# Changing a nanobody against dihydrolipoamide dehydrogenase

The target, dihydrolipoamide dehydrogenase from Bacteroidota: MKKLFSILFMTTFLFAACEGDQGPQGPPGPPGEDGFDGIDGLGYTYEQTFNFDYFADTNTYSYFINIPDEVATVNPQADAVLVYRLEVVEDNDGNDVDTWSLIPQNFFLDEGTIQYVYNHTAGDVEVLIDGNFDLSNLDSFFVENQTFRIVVLPSDTFAEDTGINVSSYNAVMNALDLKESDVKKVEAIK

The starting nanobody, numbered sequentially along its chain: QVQLQESGGGLVQAGGSLRLSCAASGTIFRIIWMGWYRQAPGKERELVAGINSGGYTNYADSVKSRFTISRDNAKNTVYLQMNSLKPEDTAVYYCAASTFRSHSTKYWGQGTQVTVSS

Predicted complex (target, then binder):
Amino acid sequence: MKKLFSILFMTTFLFAACEGDQGPQGPPGPPGEDGFDGIDGLGYTYEQTFNFDYFADTNTYSYFINIPDEVATVNPQADAVLVYRLEVVEDNDGNDVDTWSLIPQNFFLDEGTIQYVYNHTAGDVEVLIDGNFDLSNLDSFFVENQTFRIVVLPSDTFAEDTGINVSSYNAVMNALDLKESDVKKVEAIK
Amino acid sequence: QVQLQESGGGLVQAGGSLRLSCAASGTIFRIIWMGWYRQAPGKERELVAGINSGGYTNYADSVKSRFTISRDNAKNTVYLQMNSLKPEDTAVYYCAASTFRSHSTKYWGQGTQVTVSS
């Protein structure tokens, strides 16, 4: 009874997405309202600010960013996960401008080279700093109050198939029909 | 699961040289550190040399200037060039590795015997 009722309930919701209301299916956004090609409501961008943890055994910094529960439909075999690092720079007029750089990102310092890299699962993203010198005293500019944005791209929006320039954060957000107000800010769990 | 295969151990006279190799396989996680430990009979296992994926190296004081660690990232292989060998270097040498998500946990090889005769 419960399994049969659950199956029938799920089928009814899928087919009843248009009944009674103007288009909206439950929690996902209405798929046909803006004409977006199947990536509305499936693409997510979230932001976290954190301090990296130093690991002396490997001479690396690392932090794990949880993927929020509301993106439970992430398909790690098919979806792309893109990670962008914030740098605030000053323009020619003296105004602060946010820049978002796609990871991996390299810095060639007097001491040597560091690199930001990442990996992910369905549930989280690890951001890691690697380098060719002793990182234990790496300048706080690189390791404290670091802001990252994670963009989950549904499989049907991969850049080479859709022409999206994934090195451009703005191009990716536009392709997902996402605005700055759609960015979910996640507090560090520590 | 990371799998580590050591080679290059053996018997050598004091003052001689050996080169150990360790190839890593069997993981989808990037290897961020590889190194060598050694254990002589009745003693605790000790770090000999390590190298991270960025190229930073560290050595035990007892082997500094005589041993050189290097890596080939394309093959996930680390090498230990051991020069000016002493009888005190006689031990089982173990390869070890750490990966993304397992920074403090090490995977271990089966070990290779190095014997330095006087």
């Amino acid at each position: 009874m419960k399994k049969l009722f659950s199956i029938l309930f799920m089928t009814t919701f899928l087919f009843a997405a248009c009944e009674g209301d103007q288009g909206p299916q439950g929690p996902p956004g209405p798929p046909g309202e803006d004409g977006f090609d199947g990536i509305d409501g499936l693409g997510y961008t979230y932001e976290q600010t954190f301090n990296f943890d130093y690991f002396a055994d490997t001479n690396t910094y690392s932090y794990f960013i949880n993927i929020p529960d509301e993106v439970a439909t992430v398909n790690p075999q098919a979806d792309a996960v893109l990670v962008y690092r914030l740098e605030v720079v000053e323009d020619n007029d003296g105004n602060d401008v946010d820049t978002w750089s796609l990871i991996p990102q390299n810095f060639f310092l007097d001491e040597g080279t560091i690199q930001y890299v990442y990996n992910h699962t369905a549930g989280d993203v690890e951001v890691l700093i690697d380098g060719n010198f002793d990182l234990s005293n790496l300048d706080s500019f690189f390791v404290e109050n670091q802001t990252f944005r994670i963009v989950v791209l549904p499989s049907d929006t991969f850049a080479e198939d859709t022409g999206i320039n994934v090195s451009s954060y703005n191009a990716v957000m536009n392709a997902l029909d996402l605005k700055e107000s759609d960015v979910k800010k996640v507090e560090a769990i520590k | 699961q990371v799998q580590l295969q050591e080679s290059g151990g053996g018997l050598v006279q004091a003052g001689g040289s050996l080169r150990l190799s360790c190839a890593a396989s069997g993981t989808i996680f990037r290897i961020i550190w590889m190194g060598w430990y050694r254990q002589a009979p009745g003693k605790e296992r000790e770090l000999v040399a390590g190298i991270n994926s960025g190229g930073y190296t560290n050595y035990a004081d007892s082997v500094k200037s005589r041993f050189t660690i290097s890596r080939d990232n394309a093959k996930n292989t680390v090498y230990l060039q051991m020069n000016s060998l002493k009888p005190e270097d006689t031990a089982v040498y173990y390869c070890a590795a750490s990966t993304f998500r397992s920074h403090s946990t090490k995977y271990w090889g089966q070990g290779t015997q190095v014997t330095v005769s006087s």

All structures and binding effects described here are computed predictions, not measurements.

Round 1. What does G54L, in the binder's CDR2 loop, do? Result: it is predicted to be neutral, so the starting design remains the current lead. G54 hydrogen bonds to target D130 through its backbone, whereas leucine rests against target Q115, D130, G131 and N132. The added packing may roughly offset the lost bond.

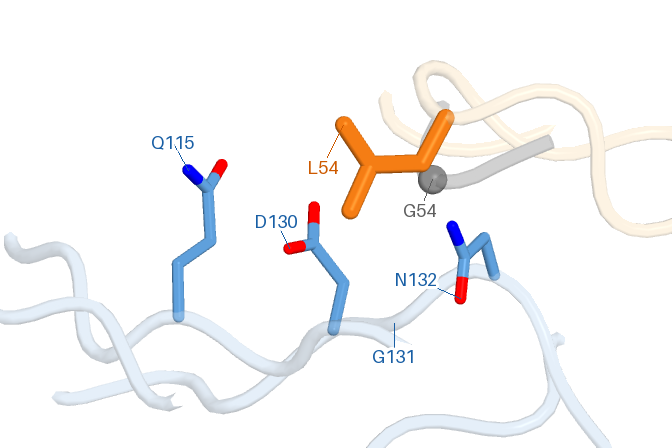
G54L, with the old residue in gray, the new one in orange, and target Q115, D130, G131 and N132 in blue. The close-ups each come from a single predicted structure, whose polar contacts are dashed; the discussion ignores those that don't recur across predictions.

Round 2. How does the binder respond to R101T and S104R in CDR3? Result: the pair is expected to reduce affinity greatly. R101 forms a salt bridge with target D124, hydrogen bonds to N119 and lies against F64 and E126, while binder S104 has no stable contact. The variant cannot be placed reliably on the target. Threonine lacks arginine's reach and charge, a plausible cause, though either change could contribute.

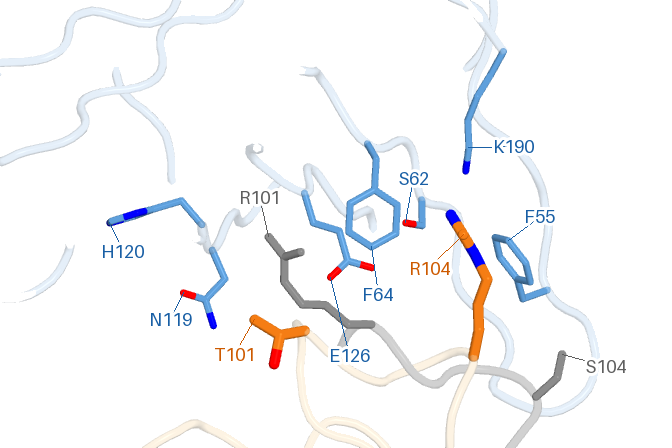
R101T and S104R near target F55, F64, N119 and E126.

Round 3. What about N52W in CDR2 with F100G in CDR3? Result: together they are predicted to be highly deleterious. Binder N52 hydrogen bonds to the backbone of target T58 and G131, and binder F100 covers target V117, N119 and L128. No dependable binding arrangement emerges. Tryptophan may crowd a polar site while glycine removes hydrophobic packing, but their effects cannot be separated.

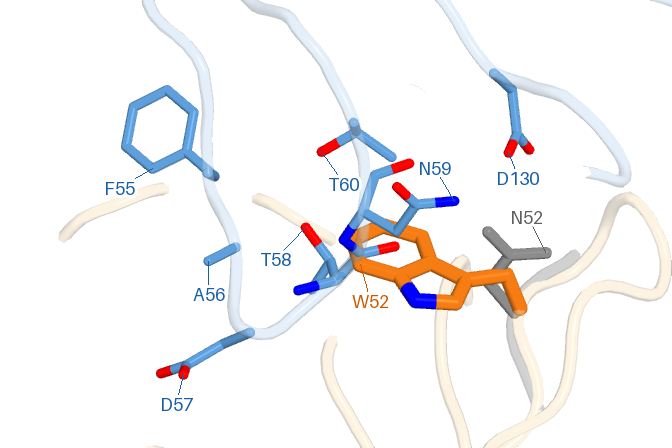
N52W, overlaid on the earlier design's pose, near target T58, N59 and D130.

Round 4. How do I32P in CDR1 and G54N, G55S and Y56L in CDR2 fare? Result: a large reduction in affinity is expected. In the current lead, I32 touches target T58 and L128, G54 bonds to target D130, G55 grazes target G131, and Y56 lies against target N59, N132, F133 and D134. The new contacts are uncertain. Adding proline and replacing glycines may distort the loops, and leucine offers less surface than tyrosine.

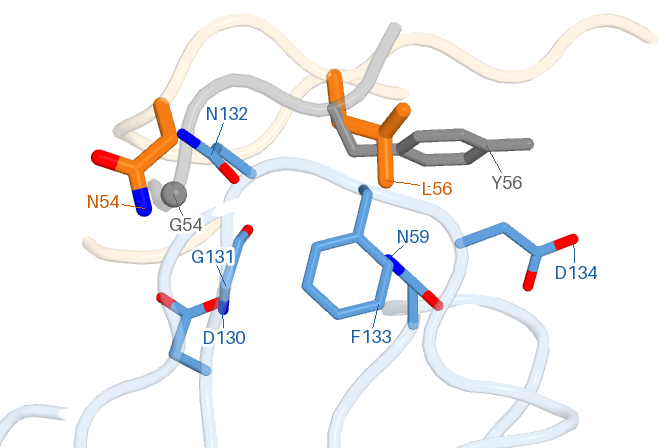
Y56L and G54N beside target N59 and D130 through D134.

Round 5. What happens with I32L in CDR1? Result: this change is predicted to be harmless but brings no gain, and it is not kept. Leucine meets target T58 and L128 just as isoleucine does, suggesting that a hydrophobic side chain of this size fits with either branching pattern.

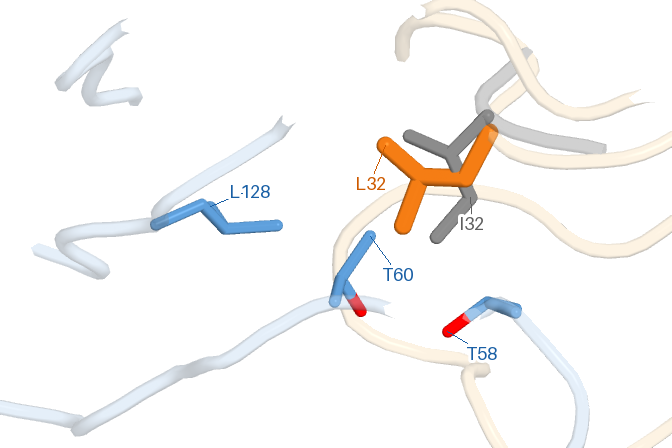
I32L beside target T58, T60 and L128.

Round 6. What is the effect of N52K in CDR2? Result: it is predicted to be harmful. Asparagine's short amide hydrogen bonds to the target backbone at T58 and G131, whereas the lysine variant has no clear placement. Although acidic target D130 is nearby, a long, positive side chain probably cannot reproduce that geometry.

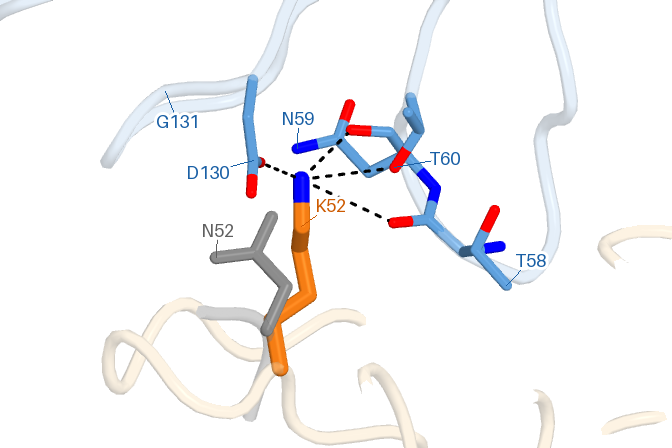
N52K among target T58, N59, D130 and G131.

Round 7. What follows from W33H in CDR1 and R101L in CDR3? Result: they are expected to reduce affinity. H33 keeps tryptophan's contact with target T58 and adds a hydrogen bond to the target's D57 backbone. L101 still lies against target F64 and E126, but loses the salt bridge to D124 and the hydrogen bond to N119. Binder H103 also loses its bond to target E126. These polar losses may outweigh the gains, though neither change is tested alone.

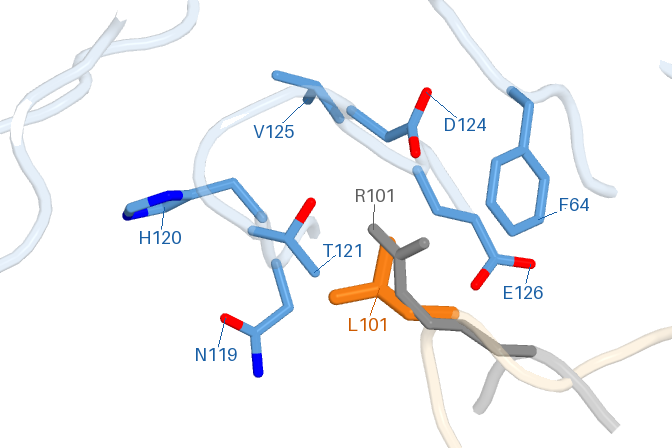
R101L with target F64, N119, D124 and E126.

Round 8. How do S53H in CDR2 and K106R in CDR3 affect the design? Result: the pair is predicted to be beneficial, and both enter the current lead. S53 hydrogen bonds to target D130, which histidine only brushes. K106's salt bridge with target D57 gives way to a hydrogen bond from arginine to that residue's backbone, and binder F100 gains contact with target E126. These exchanges do not clearly explain the improvement.

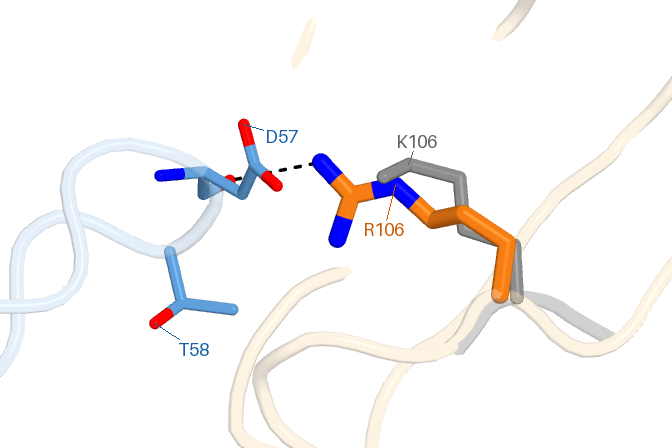
K106R beside target D57 and T58.

Round 9. What does Y56L in CDR2 do by itself? Result: it is predicted to be very harmful. The tyrosine spreads across target N59, N132, F133 and D134, and with leucine the complex can no longer be modelled with confidence. This patch seems to suit a broad, flat ring better than a smaller, branched side chain.

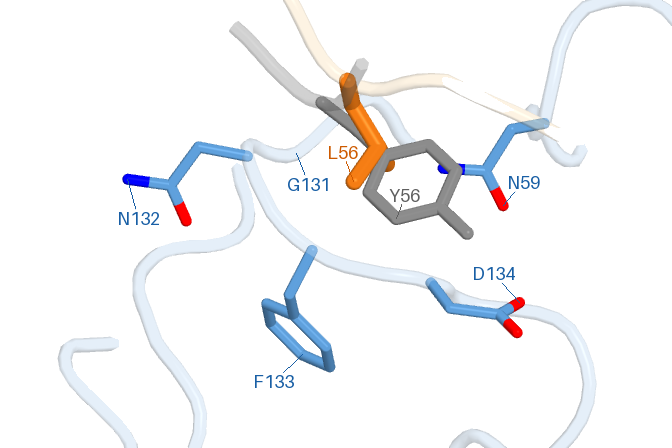
Y56L with target N59, N132, F133 and D134.

Round 10. What if CDR1 takes I28L and I32V? Result: the combination is predicted to be deleterious. Binder position 28 makes no lasting contact in either form. V32 keeps target T58 but loses L128, perhaps because valine is shorter. Binder R30 and G54 also lose their bonds to target D130, and new hydrogen bonds from binder H53 and H103 apparently do not compensate. A contribution from I28L cannot be excluded.

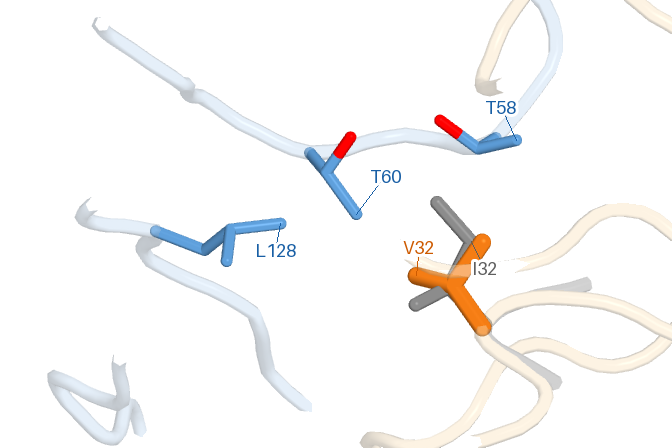
I32V near target T58, T60 and L128.

Round 11. How does F100M in CDR3 fare? Result: it is expected to enhance affinity and joins the current lead. Methionine touches the same target residues as phenylalanine: V117, Y118, N119, E126 and L128. The contacts alone therefore do not explain the gain, though a flexible hydrophobic chain may settle against these strands more easily than a rigid ring.

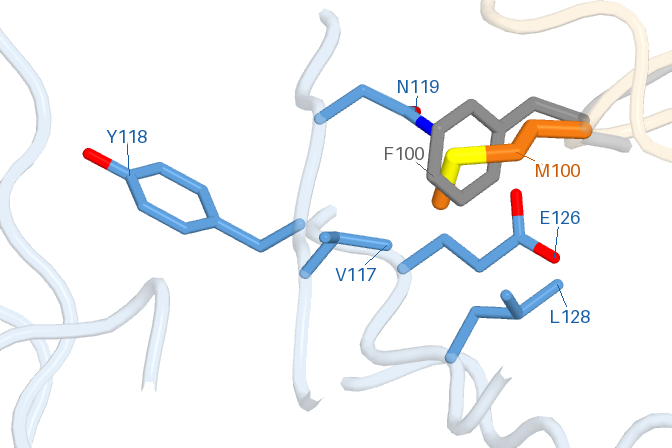
F100M against target V117, Y118, N119, E126 and L128.

Round 12. What comes of Y56R in CDR2 with R101N in CDR3? Result: the pair is expected to reduce affinity sharply. The changes remove the ring that covers target N59 and N132 through D134, along with the charge that pairs with target D124. The variant's position on the target is unresolved, possibly because separate parts of the interface weaken at once.

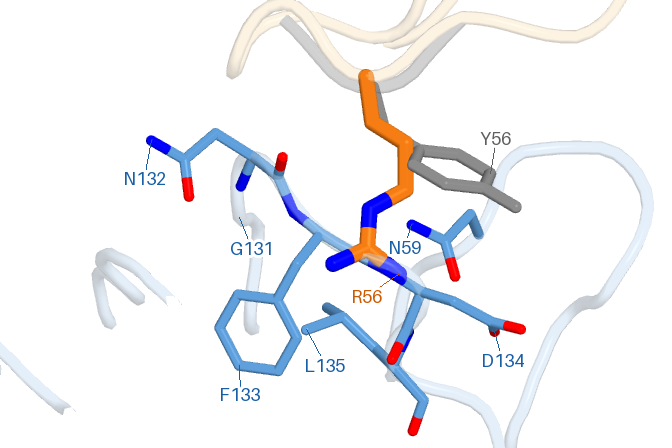
Y56R, overlaid on the earlier design's pose, near target N59, N132, F133 and D134.

Round 13. What do I28T and F29T in CDR1 do alongside T99L and S102D in CDR3? Result: the set is predicted to be helpful, and all four pass into the current lead. F29 rests on target N119, which threonine only skims. Binder positions 28, 99 and 102 have no persistent target contact before or after. The contacts leave this gain unexplained; an effect on loop shape is possible, but no single change can take the credit.

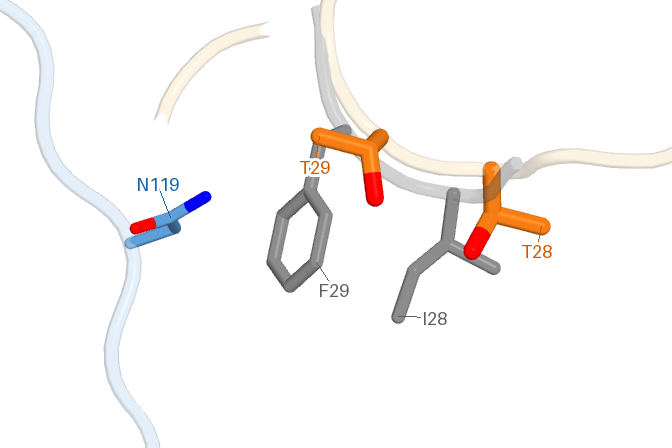
F29T and I28T with target N119.

Round 14. How does Y56L in CDR2 behave in this updated design? Result: it is predicted to be deleterious, though less severely than in round 9. Leucine retains target N59, F133 and D134 but loses N132. Nearby, binder N52 loses hydrogen bonds to target N59 and D130, and binder G54 loses its bond to D130. Tyrosine may thus help position the loop as well as cover the patch.

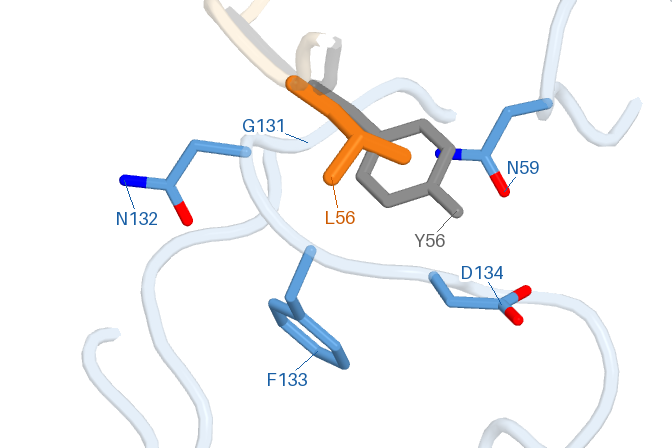
Y56L beside target N59 and G131 through D134.

Round 15. What happens when G54H and Y56L in CDR2 accompany R101N and H103T in CDR3? Result: the set is predicted to be strongly deleterious and is not kept. In the current lead, G54 bonds to target D130, Y56 covers the patch around target F133, R101 pairs with target D124, and H103 touches target F55 and bonds to E126. No trustworthy arrangement is found for the variant, plausibly because both loops lose support.

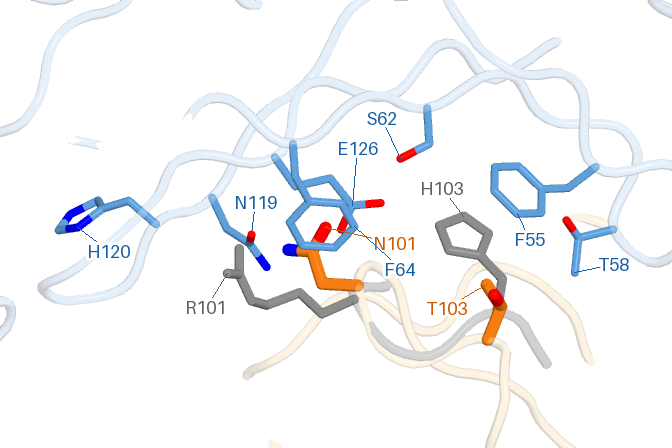
H103T and R101N, overlaid on the earlier design's pose, near target F55, F64, N119 and E126.

The best design overall comes from round 13. It carries I28T, F29T, S53H, T99L, F100M, S102D and K106R, which together are expected to enhance affinity greatly over the start, and its interface is modelled with confidence.

Its sequence: QVQLQESGGGLVQAGGSLRLSCAASGTTTRIIWMGWYRQAPGKERELVAGINHGGYTNYADSVKSRFTISRDNAKNTVYLQMNSLKPEDTAVYYCAASLMRDHSTRYWGQGTQVTVSS

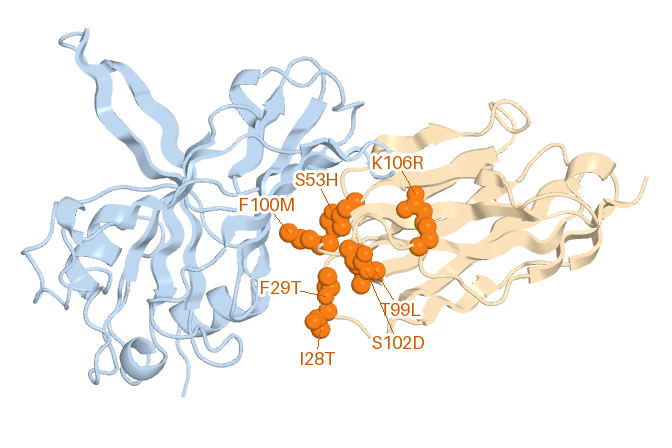
The final complex, with the target in pale blue, the binder in pale orange and side chains that differ from the start as orange spheres.

The predictions favor a binder that holds the target's N59 and D130 through D134 region with CDR2, and its strands with CDR3. In CDR2, the clearest preferences are tyrosine's broad ring at 56 and asparagine's compact amide at 52. Target D130 is engaged by binder N52, the G54 backbone and positively charged R30. At binder position 32, isoleucine or leucine reaches target L128, while neighboring W33 rests on target T58.

In CDR3, a sizeable hydrophobic side chain is favored at 100, with methionine ahead of phenylalanine. Arginine at 101 supplies reach and charge for target D124, and histidine at 103 links target F55 and E126, although both are only ever replaced alongside other changes. The predictions argue against leucine at 56 and lysine at 52 and, less directly, against shortening residue 32, stripping the side chain from 100 or removing the charge at 101.